The surface this binder covers is mostly helical and is formed by two stretches of the target chain. It mixes acidic and basic side chains with a few nonpolar ones. The target is an HTH arsR-type domain-containing protein from the Bacteroidota/Chlorobiota group, and the binder is an 83-residue miniprotein with three helices.

Target sequence: MTDRRHSHRREIASARATLADDGLVTDMAETFKVLSDPTRLKIVIALAQHELCTYDIAQVIGSSESVVSHQLRLLKALRLVRQRKEGKLVFTMLDDEHIDDLLRMARRHCEESEA

Starting binder: MKKKKFSPEEEERIDRLLDRALDLLVEIREDFPPPNPELRRKFRKLVRLLLRFEDTDDEEYLREIIRLAEEIMEEYRAEKKKQ

The predicted pose of the binder on its target:
């Protein structure tokens, strides 16, 4: 009681209860791990502006279509992006508003100039 | 991914297997309720192995990816036949 460290038992118990869902925490950790790769992050950031076909994504990030295609398959499996076909082209976009919100919050946290 | 030593033929085989595994994962997630807990756990493991392969280019992860993708496809098709 006189030492704040000794009085933190309730906060520790509350925090432990929040972590009881190990499956959710694992899923969240893997999502962040997917996004922590610079190439995948560049792809997802580019898609926040516009939906793009695979060739255009490759041009934007400076990689081969093969590299981009592999990354898009991973992102799609984790529901970070979704795709549609238009003729022979496959267009990719962010899966939903929550992914866009996540990217905007991360960007604000890292500080950036909006000239 | 860029610093690797796979031959062009090996990369094409890797691409085809990865394509099949990921297409199956997407199909399951879009066409059916989430698979039984065991199959869902295997799909998560496949994603983790893919990420580790992408990070390390370690061929041992590729072997595990191939084995697990084949196992998932067999189990998914068996469940689909019940419907």
């Amino acid at each position: 009681m006189t030492d704040r460290r000794h009085s933190h038992r309730r906060e520790i118990a509350s925090a432990r209860a929040t972590l009881a869902d190990d499956g959710l925490v694992t899923d969240m950790a893997e999502t962040f791990k997917v996004l922590s790769d610079p190439t995948r992050l560049k792809i997802v950031i580019a898609l926040a502006q516009h939906e793009l076909c695979t060739y255009d994504i490759a041009q934007v990030i400076g990689s081969s279509e093969s590299v981009v295609s592999h990354q898009l398959r991973l992102l799609k499996a984790l529901r970070l992006v979704r795709q549609r076909k238009e003729g022979k082209l496959v267009f990719t976009m962010l899966d939903d508003e929550h992914i866009d919100d996540l990217l905007r919050m991360a960007r604000r946290h890292c500080e950036e100039s909006e000239a | 991914m860029k610093k690797k030593k796979f031959s062009p033929e090996e990369e094409e085989r890797i691409d085809r297997l990865l394509d099949r595994a990921l297409d199956l994962l997407v199909e399951i997630r879009e066409d059916f309720p989430p698979p039984n807990p065991e199959l869902r756990r295997k799909f998560r493991k496949l994603v983790r192995l893919l990420l580790r392969f992408e990070d390390t280019d370690d061929e041992e992860y590729l072997r595990e990816i191939i084995r697990l993708a084949e196992e998932i496809m067999e189990e998914y098709r068996a469940e689909k036949k019940k419907q």

Every structure here is predicted, and every verdict on binding is computed from those models rather than measured. Each mutant is made from, and compared with, the best design so far, called the template. Substitutions are always in the binder.

## Mutant 1: Charges on helices 1 and 2

The combination p.Asp15Ser/p.Arg29Glu/p.Glu54Ala is disfavored by the calculation. It removes an acid from each of the first two helices and reverses the charge at position 29. Neither it nor the starting design docks in a reliable position, so contacts cannot explain the difference.

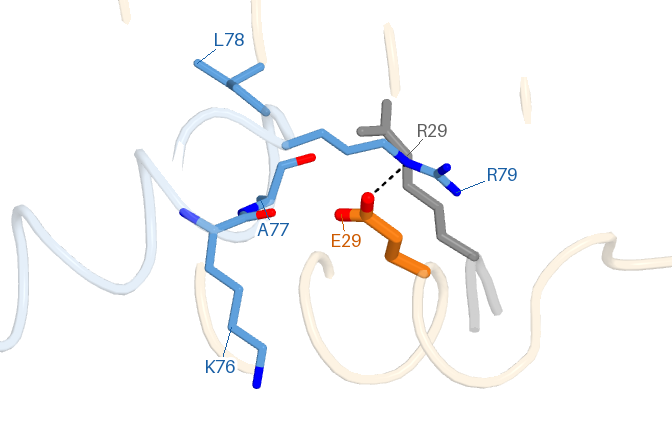
The p.Arg29Glu site, with the old side chain in gray, the new one in orange, and target Lys76, Ala77, Leu78 and Arg79 in blue. Each close-up shows one of several predicted models, with close polar atoms joined by dashes; the text follows the consensus of the predictions, so the two can differ.

## Mutant 2: Two arginines and a leucine

With p.Arg29Met/p.Arg44His/p.Leu51Glu, the design is again disfavored. Helices 1 and 2 each give up an arginine, and a nonpolar side chain on helix 2 becomes acidic. The binder's placement is still too uncertain to interpret, and the starting design remains the template.

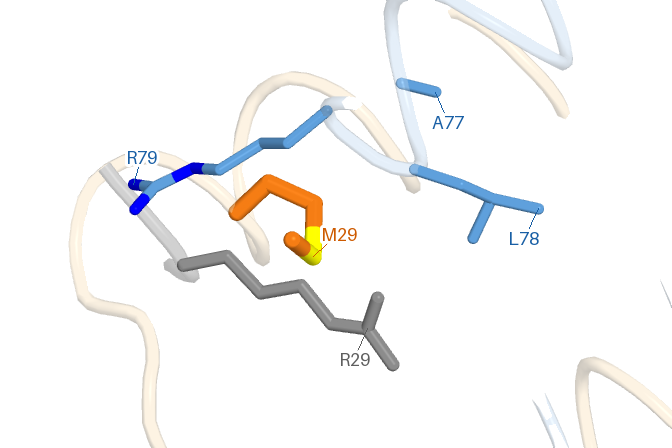
A view of p.Arg29Met near target Ala77, Leu78 and Arg79, with the old binder superimposed on the new pose.

## Mutant 3: Histidines on helix 2

The set p.Arg44His/p.Leu50His/p.Glu60Gln is favored by the calculation, and the binder now takes up a well-defined position. Its His44 rests against target Asp27 and Glu30, hydrogen bonding to the latter, while its His50 lies against target Leu74. Histidine suits both roles, since its ring offers hydrogen bonds at the edge and a flat face for packing. Gln60, on binder helix 3, makes no lasting contact.

Mutant 2 also carried His44, so that residue does not guarantee a gain. All three substitutions pass into the new template.

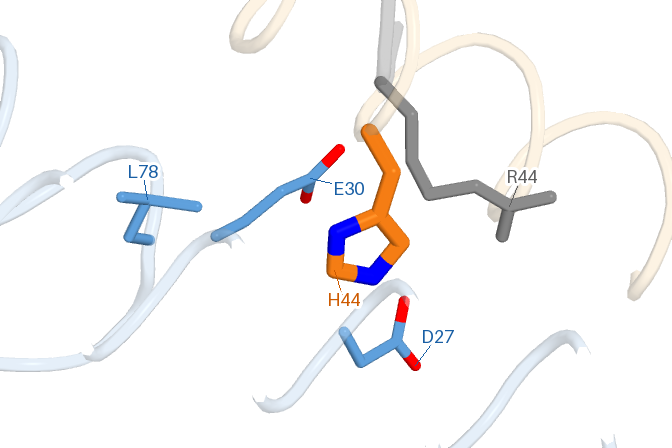
The p.Arg44His substitution beside target Asp27, Glu30 and Leu78.

## Mutant 4: More nonpolar side chains

Introducing p.Asp23Leu/p.Leu51Phe/p.Glu54Ala gives a strongly disfavored design that no longer docks reliably. In the template, binder Asp23 forms a salt bridge with target Arg73, and binder Glu54 with target Arg40. Nonpolar replacements can do neither. Phenylalanine may also be too bulky where binder Leu51 meets target Lys33 and Val34.

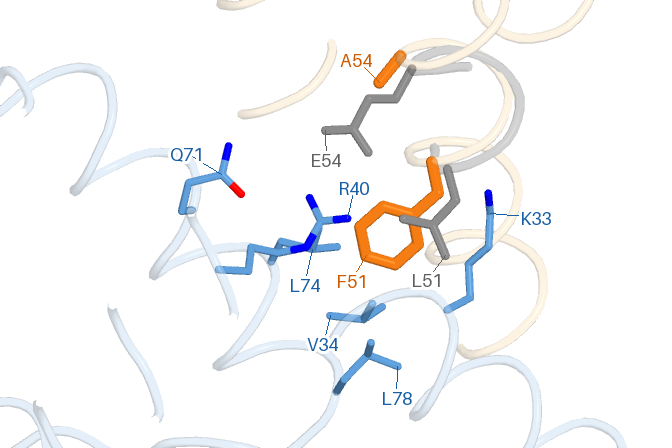
Here p.Leu51Phe/p.Glu54Ala is overlaid on the template's pose, near target Lys33, Val34 and Arg40.

## Mutant 5: Acids and amides

The calculation strongly disfavors p.Asp19Glu/p.Glu54Asn/p.Asp55Asn, and the binder's position becomes uncertain. On helix 1, the template's Asp19 hydrogen bonds to target His70 and pairs with target Arg73, a geometry that the longer glutamate may not match. On helix 2, the asparagines lack the charges that linked binder Glu54 and Asp55 to target Arg40 and Lys33, respectively.

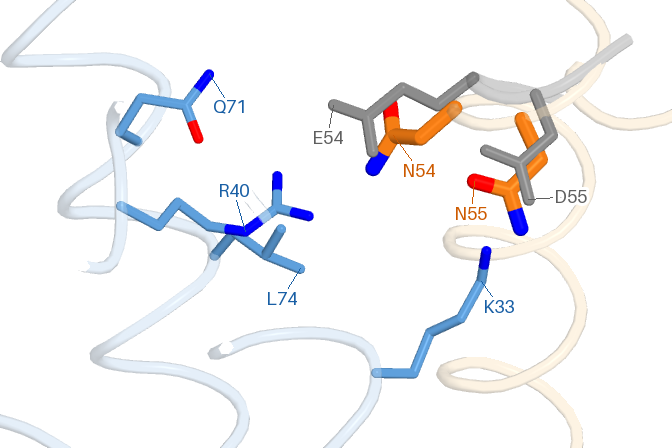
The pair p.Glu54Asn/p.Asp55Asn, placed on the template's pose, with target Lys33, Arg40, Gln71 and Leu74.

## Mutant 6: Three polar positions

Next comes p.Asp19Asn/p.His44Val/p.Glu54Arg, disfavored by a wide margin and left without a dependable pose. Asparagine takes away the charge facing target Arg73, and valine cannot hydrogen bond to target Glu30. Binder Arg54 would face target Arg40, plausibly turning attraction into repulsion.

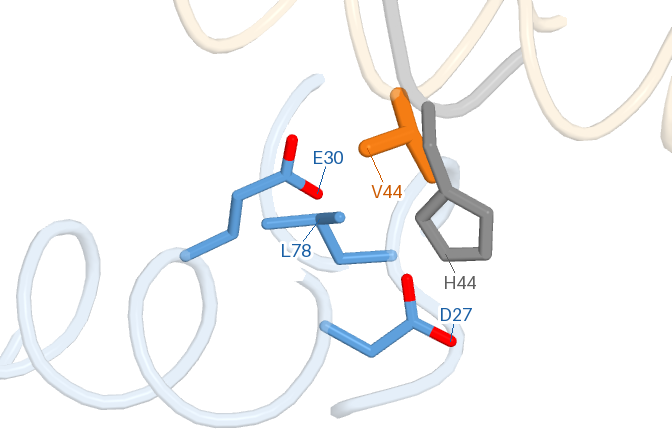
The p.His44Val site, overlaid on the template's pose, with target Asp27, Glu30 and Leu78.

## Mutant 7: Positions 18, 54 and 55

The mutant p.Leu18Glu/p.Glu54Ile/p.Asp55Glu is disfavored, and its placement is unresolved. The template's Leu18, on helix 1, only grazes target His70, and glutamate at position 55 keeps the charge that paired with target Lys33. The loss of binder Glu54's salt bridge to target Arg40 is a reasonable suspect, though it is not tested alone.

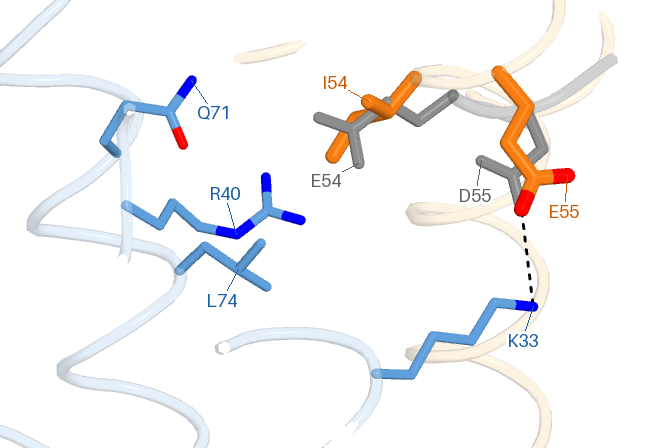
A close-up of p.Glu54Ile/p.Asp55Glu with target Lys33, Arg40, Gln71 and Leu74.

## Mutant 8: A loop and two helices

The trio p.Pro34Met/p.Arg48Asp/p.Tyr76Ile is strongly favored by the calculation. Positions 34, in a loop, and 76, on helix 3, have no consistent target contact before or after. On helix 2, binder Arg48 had a salt bridge to target Glu30, whereas Asp48 merely brushes target Lys33.

Giving up a salt bridge hardly explains a gain, but contacts also shift elsewhere. Binder Leu18 and Leu22 now press against target His70, and binder Val26 against target Arg73. Packing is lost between binder Asp19 and target Arg73, and between binder Leu51 and target Val34. Helix 1 may be better seated, although no single substitution can take the credit. This mutant becomes the template.

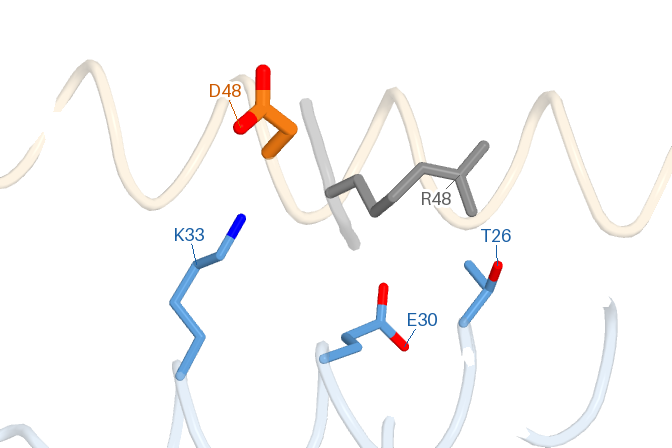
The p.Arg48Asp substitution alongside target Thr26, Glu30 and Lys33.

## Mutant 9: Smaller side chains

Trimming three residues with p.Ile14Ala/p.Asp19Ser/p.Ile72Ala is disfavored. Binder Ser19 hydrogen bonds to target Arg73, but lacks aspartate's salt bridge there and its bond to target His70. New hydrogen bonds from binder Asp15 to target Ser66 and His70 apparently do not compensate. The isoleucines, on helices 1 and 3, lie outside the interface, though shrinking them could loosen the binder's fold.

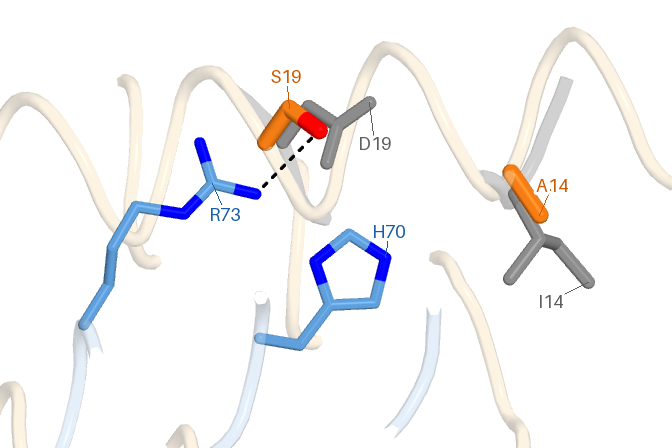
The p.Ile14Ala/p.Asp19Ser sites, shown with target His70 and Arg73.

## Mutant 10: Positions 6, 49 and 67

For p.Phe6Leu/p.Leu49Tyr/p.Arg67Ala, the calculation is essentially indifferent. These positions sit in a loop, helix 2 and helix 3, and none engages the target consistently in either form. The template is kept.

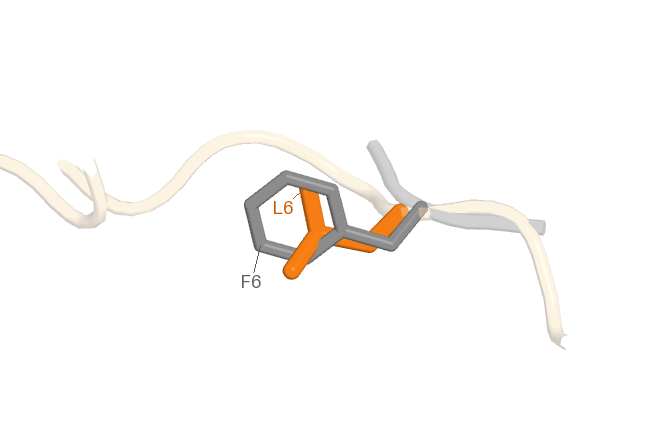
A close-up of p.Phe6Leu, with no target residue near enough to draw.

## Mutant 11: Three charges removed

The set p.Asp23Asn/p.Glu64Ala/p.Lys82Ala is neither favored nor disfavored. Binder Asn23 holds target Arg73 through a hydrogen bond in place of the salt bridge, suggesting that a neutral polar partner can suffice here. The two helix 3 positions are off the interface. None of these substitutions is carried forward.

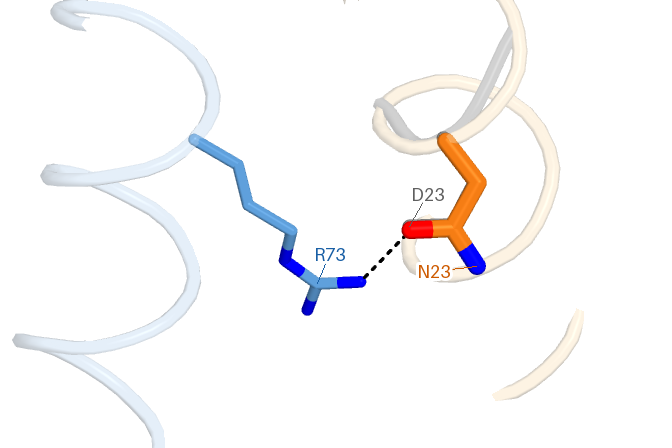
The p.Asp23Asn substitution next to target Arg73.

## Mutant 12: Positions 19, 29 and 47

Combining p.Asp19Asn/p.Arg29Ala/p.Val47Phe yields a disfavored design. Binder Asn19 hydrogen bonds to target His70 and Arg73 but forms no salt bridge. The template's Arg29 lies along target Ala77 and Arg79 and hydrogen bonds to the Ala77 backbone, despite the like charge nearby. Alanine keeps only the packing against target Ala77.

On helix 2, Phe47 adds target Leu74 and Ala77 to valine's contacts with target Glu30 and Leu78. Elsewhere, binder Glu30 loses its salt bridge to target Lys76, and binder Arg40 and His44 lose hydrogen bonds to the target's Gly23 backbone and Glu30. The extra nonpolar contact seems not to repay these losses.

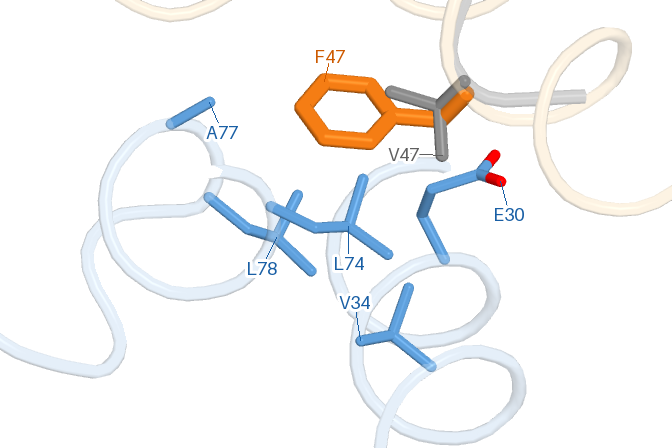
The p.Val47Phe site among target Glu30, Val34, Leu74, Ala77 and Leu78.

## Mutant 13: Arginines on helix 2

The substitutions p.Ile14Val/p.His44Arg/p.Asp48Arg, which restore two starting residues, are disfavored by the calculation. Binder Arg44 and Arg48 do form salt bridges with target Asp27 and Glu30, while position 14 stays out of contact. However, histidine's packing against target Thr26 and its hydrogen bond to target Glu30 disappear. Binder Arg40 also releases the target's Gly23 backbone, and binder Val47 leaves target Glu30. Long side chains may match this acidic patch in charge yet fit it less closely.

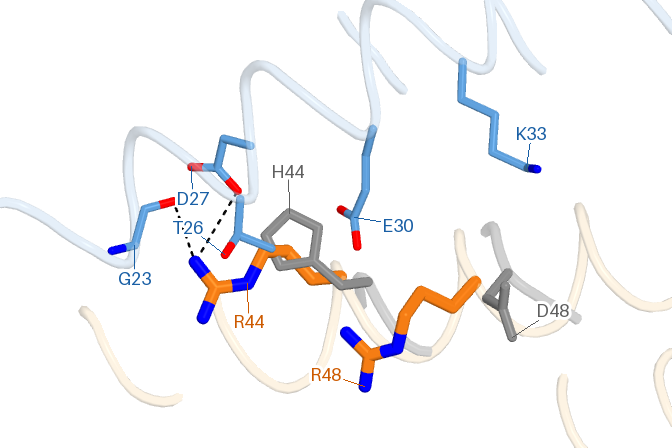
A view of p.His44Arg/p.Asp48Arg with target Gly23, Thr26, Asp27, Glu30 and Lys33.

## Mutant 14: Along helix 1

The mutant p.Leu18Asn/p.Leu25Ile/p.Val26Ile is heavily disfavored. Locally, little changes: binder Asn18 adds a hydrogen bond to target His70, Ile25 loses a glancing contact with target Leu74, and Ile26 keeps valine's partners. Further away, binder Arg29 stops packing against target Ala77, binder His50 leaves target Leu74, and the salt bridge from binder Glu30 to target Lys76 breaks. Small changes in shape may alter how both helices sit.

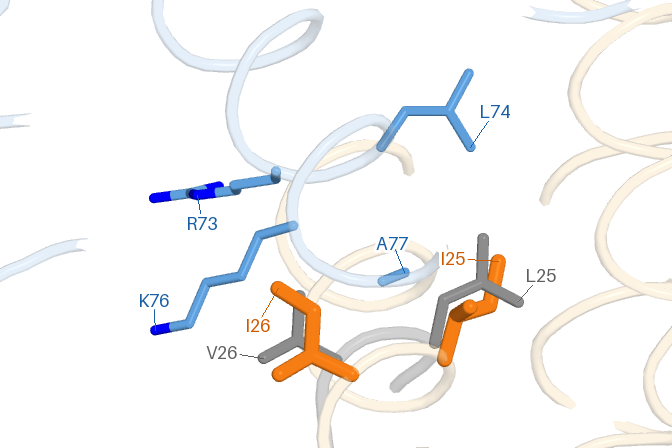
The p.Leu25Ile/p.Val26Ile pair beside target Arg73, Leu74, Lys76 and Ala77.

## Mutant 15: The middle of helix 2

With p.His44Glu/p.Val47Tyr/p.Asp48Gln, the design is strongly disfavored and loses its defined placement. Glutamate would bring a negative charge to target Asp27 and Glu30, where histidine made hydrogen bonds. Tyrosine may crowd valine's space by target Glu30 and Leu78, and glutamine removes an acid near target Lys33.

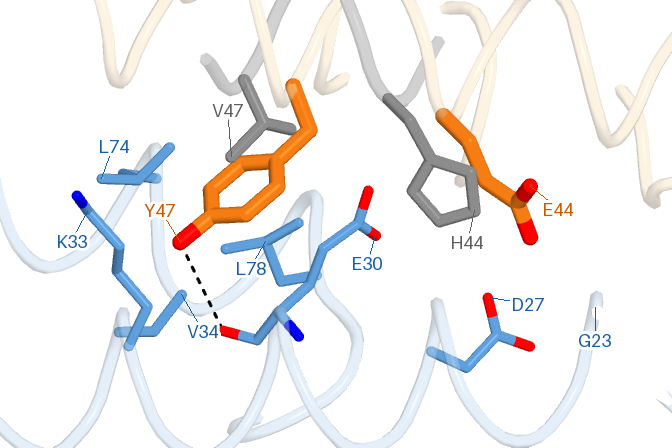
Here p.His44Glu/p.Val47Tyr is set on the template's pose, near target Asp27, Glu30, Val34 and Leu78.

## Mutant 16: Two leucines and a glutamate

The set p.Leu22Ala/p.Leu25Arg/p.Glu54Asp is also strongly disfavored, with no trustworthy docked position. Binder Leu22 nestles against target His70, Arg73 and Leu74, a space alanine probably cannot fill. Binder Arg25 would put a charge beside the nonpolar target Leu74 and Ala77. Aspartate at position 54 stays negative but may fall short of target Arg40.

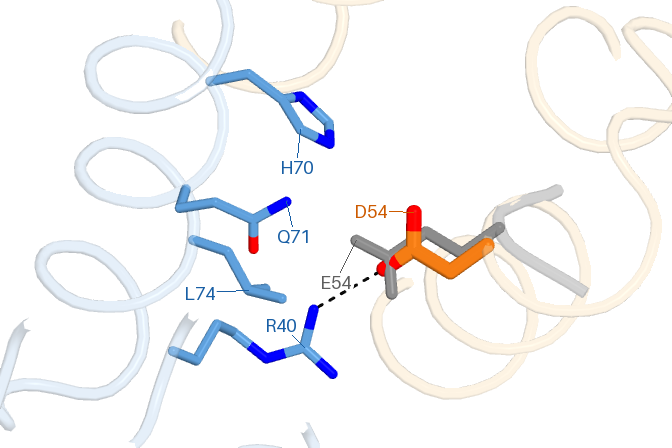
The p.Glu54Asp substitution with target Arg40, His70, Gln71 and Leu74.

## Mutant 17: Positions 19, 22 and 23

Changing helix 1 with p.Asp19Thr/p.Leu22Phe/p.Asp23Ala is disfavored by a large margin, and the docking becomes uncertain. Both acids that paired with target Arg73 are gone, and a rigid ring replaces the leucine lying against that same arginine. Lost charge, added bulk or both could be responsible.

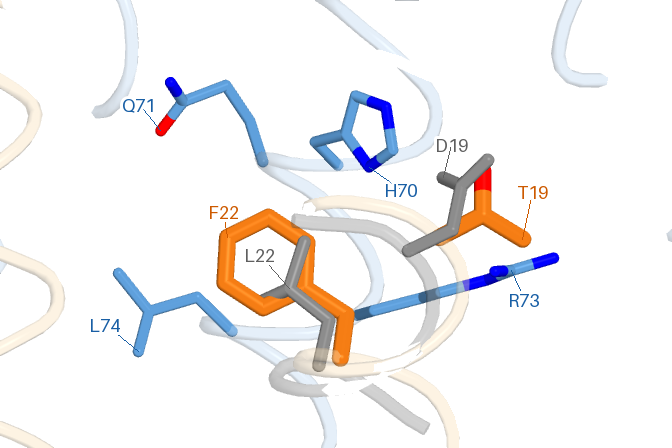
A close-up of p.Asp19Thr/p.Leu22Phe with target His70, Gln71, Arg73 and Leu74.

## Mutant 18: A loop and helix 3

The combination p.Asp57Gln/p.Ile65Gln/p.Lys81Ala is favored by the calculation and becomes the template. Neither loop position 57 nor helix 3 positions 65 and 81 make sustained contact with the target, before or after, so the contacts leave this gain unexplained.

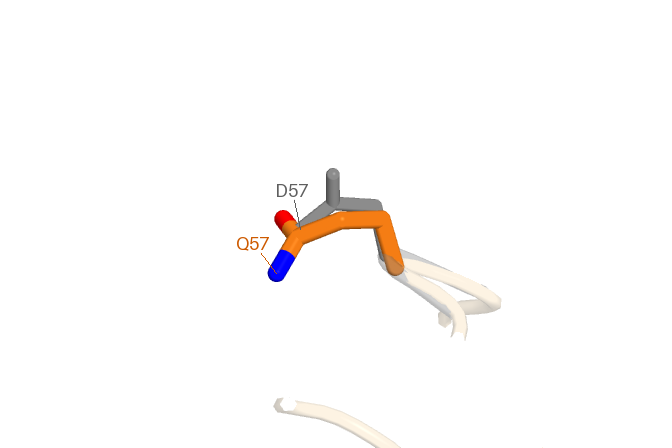
The p.Asp57Gln site, with no target residue close enough to show.

## What this target wants

The best design overall is mutant 18, which accumulates the substitutions of mutants 3, 8 and 18. It is strongly favored over the start, and its interface is predicted with confidence.

Final binder: MKKKKFSPEEEERIDRLLDRALDLLVEIREDFPMPNPELRRKFHKLVDLHLRFEDTQDEQYLREQIRLAEEIMEEIRAEKAKQ

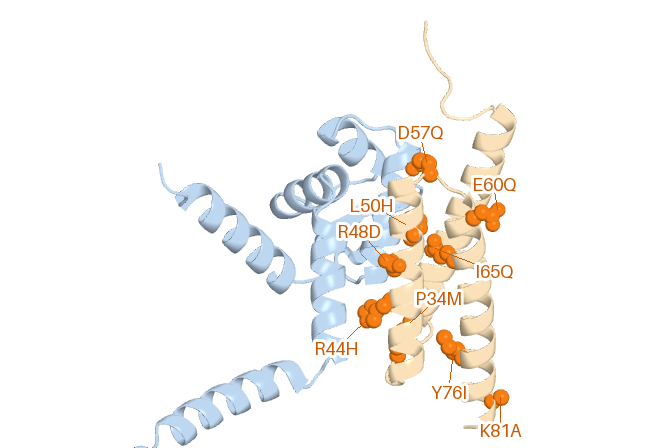
The whole final complex, with the target in pale blue, the binder in pale orange, and side chains that differ from the start as orange spheres.

Because substitutions always came in threes, preferences at single positions are inferences. On binder helix 1, the predictions favor aspartate at 19, facing target His70 and Arg73, and aspartate or asparagine at 23. Binder Leu18, Leu22, Leu25 and Val26 supply an aliphatic face along the target helix from His70 to Ala77, and binder Arg29 hydrogen bonds to the target's Ala77 backbone.

On helix 2, they favor histidine at 44 against target Asp27 and Glu30, with binder Arg40 reaching target Gly23 and Asp27. Aspartate at 48 pairs with target Lys33 in the final model, and glutamate at 54 with target Arg40. Binder Phe43, Val47, His50 and Leu51 complete the packing.

The predictions argue against removing the acids at binder positions 19 and 54, reshaping the aliphatic face of helix 1, putting aromatic rings at 22, 47 or 51, or placing an acid at 44 or a base at 54. Across this surface, they appear to favor a close fit of both helices over any one added salt bridge or larger side chain.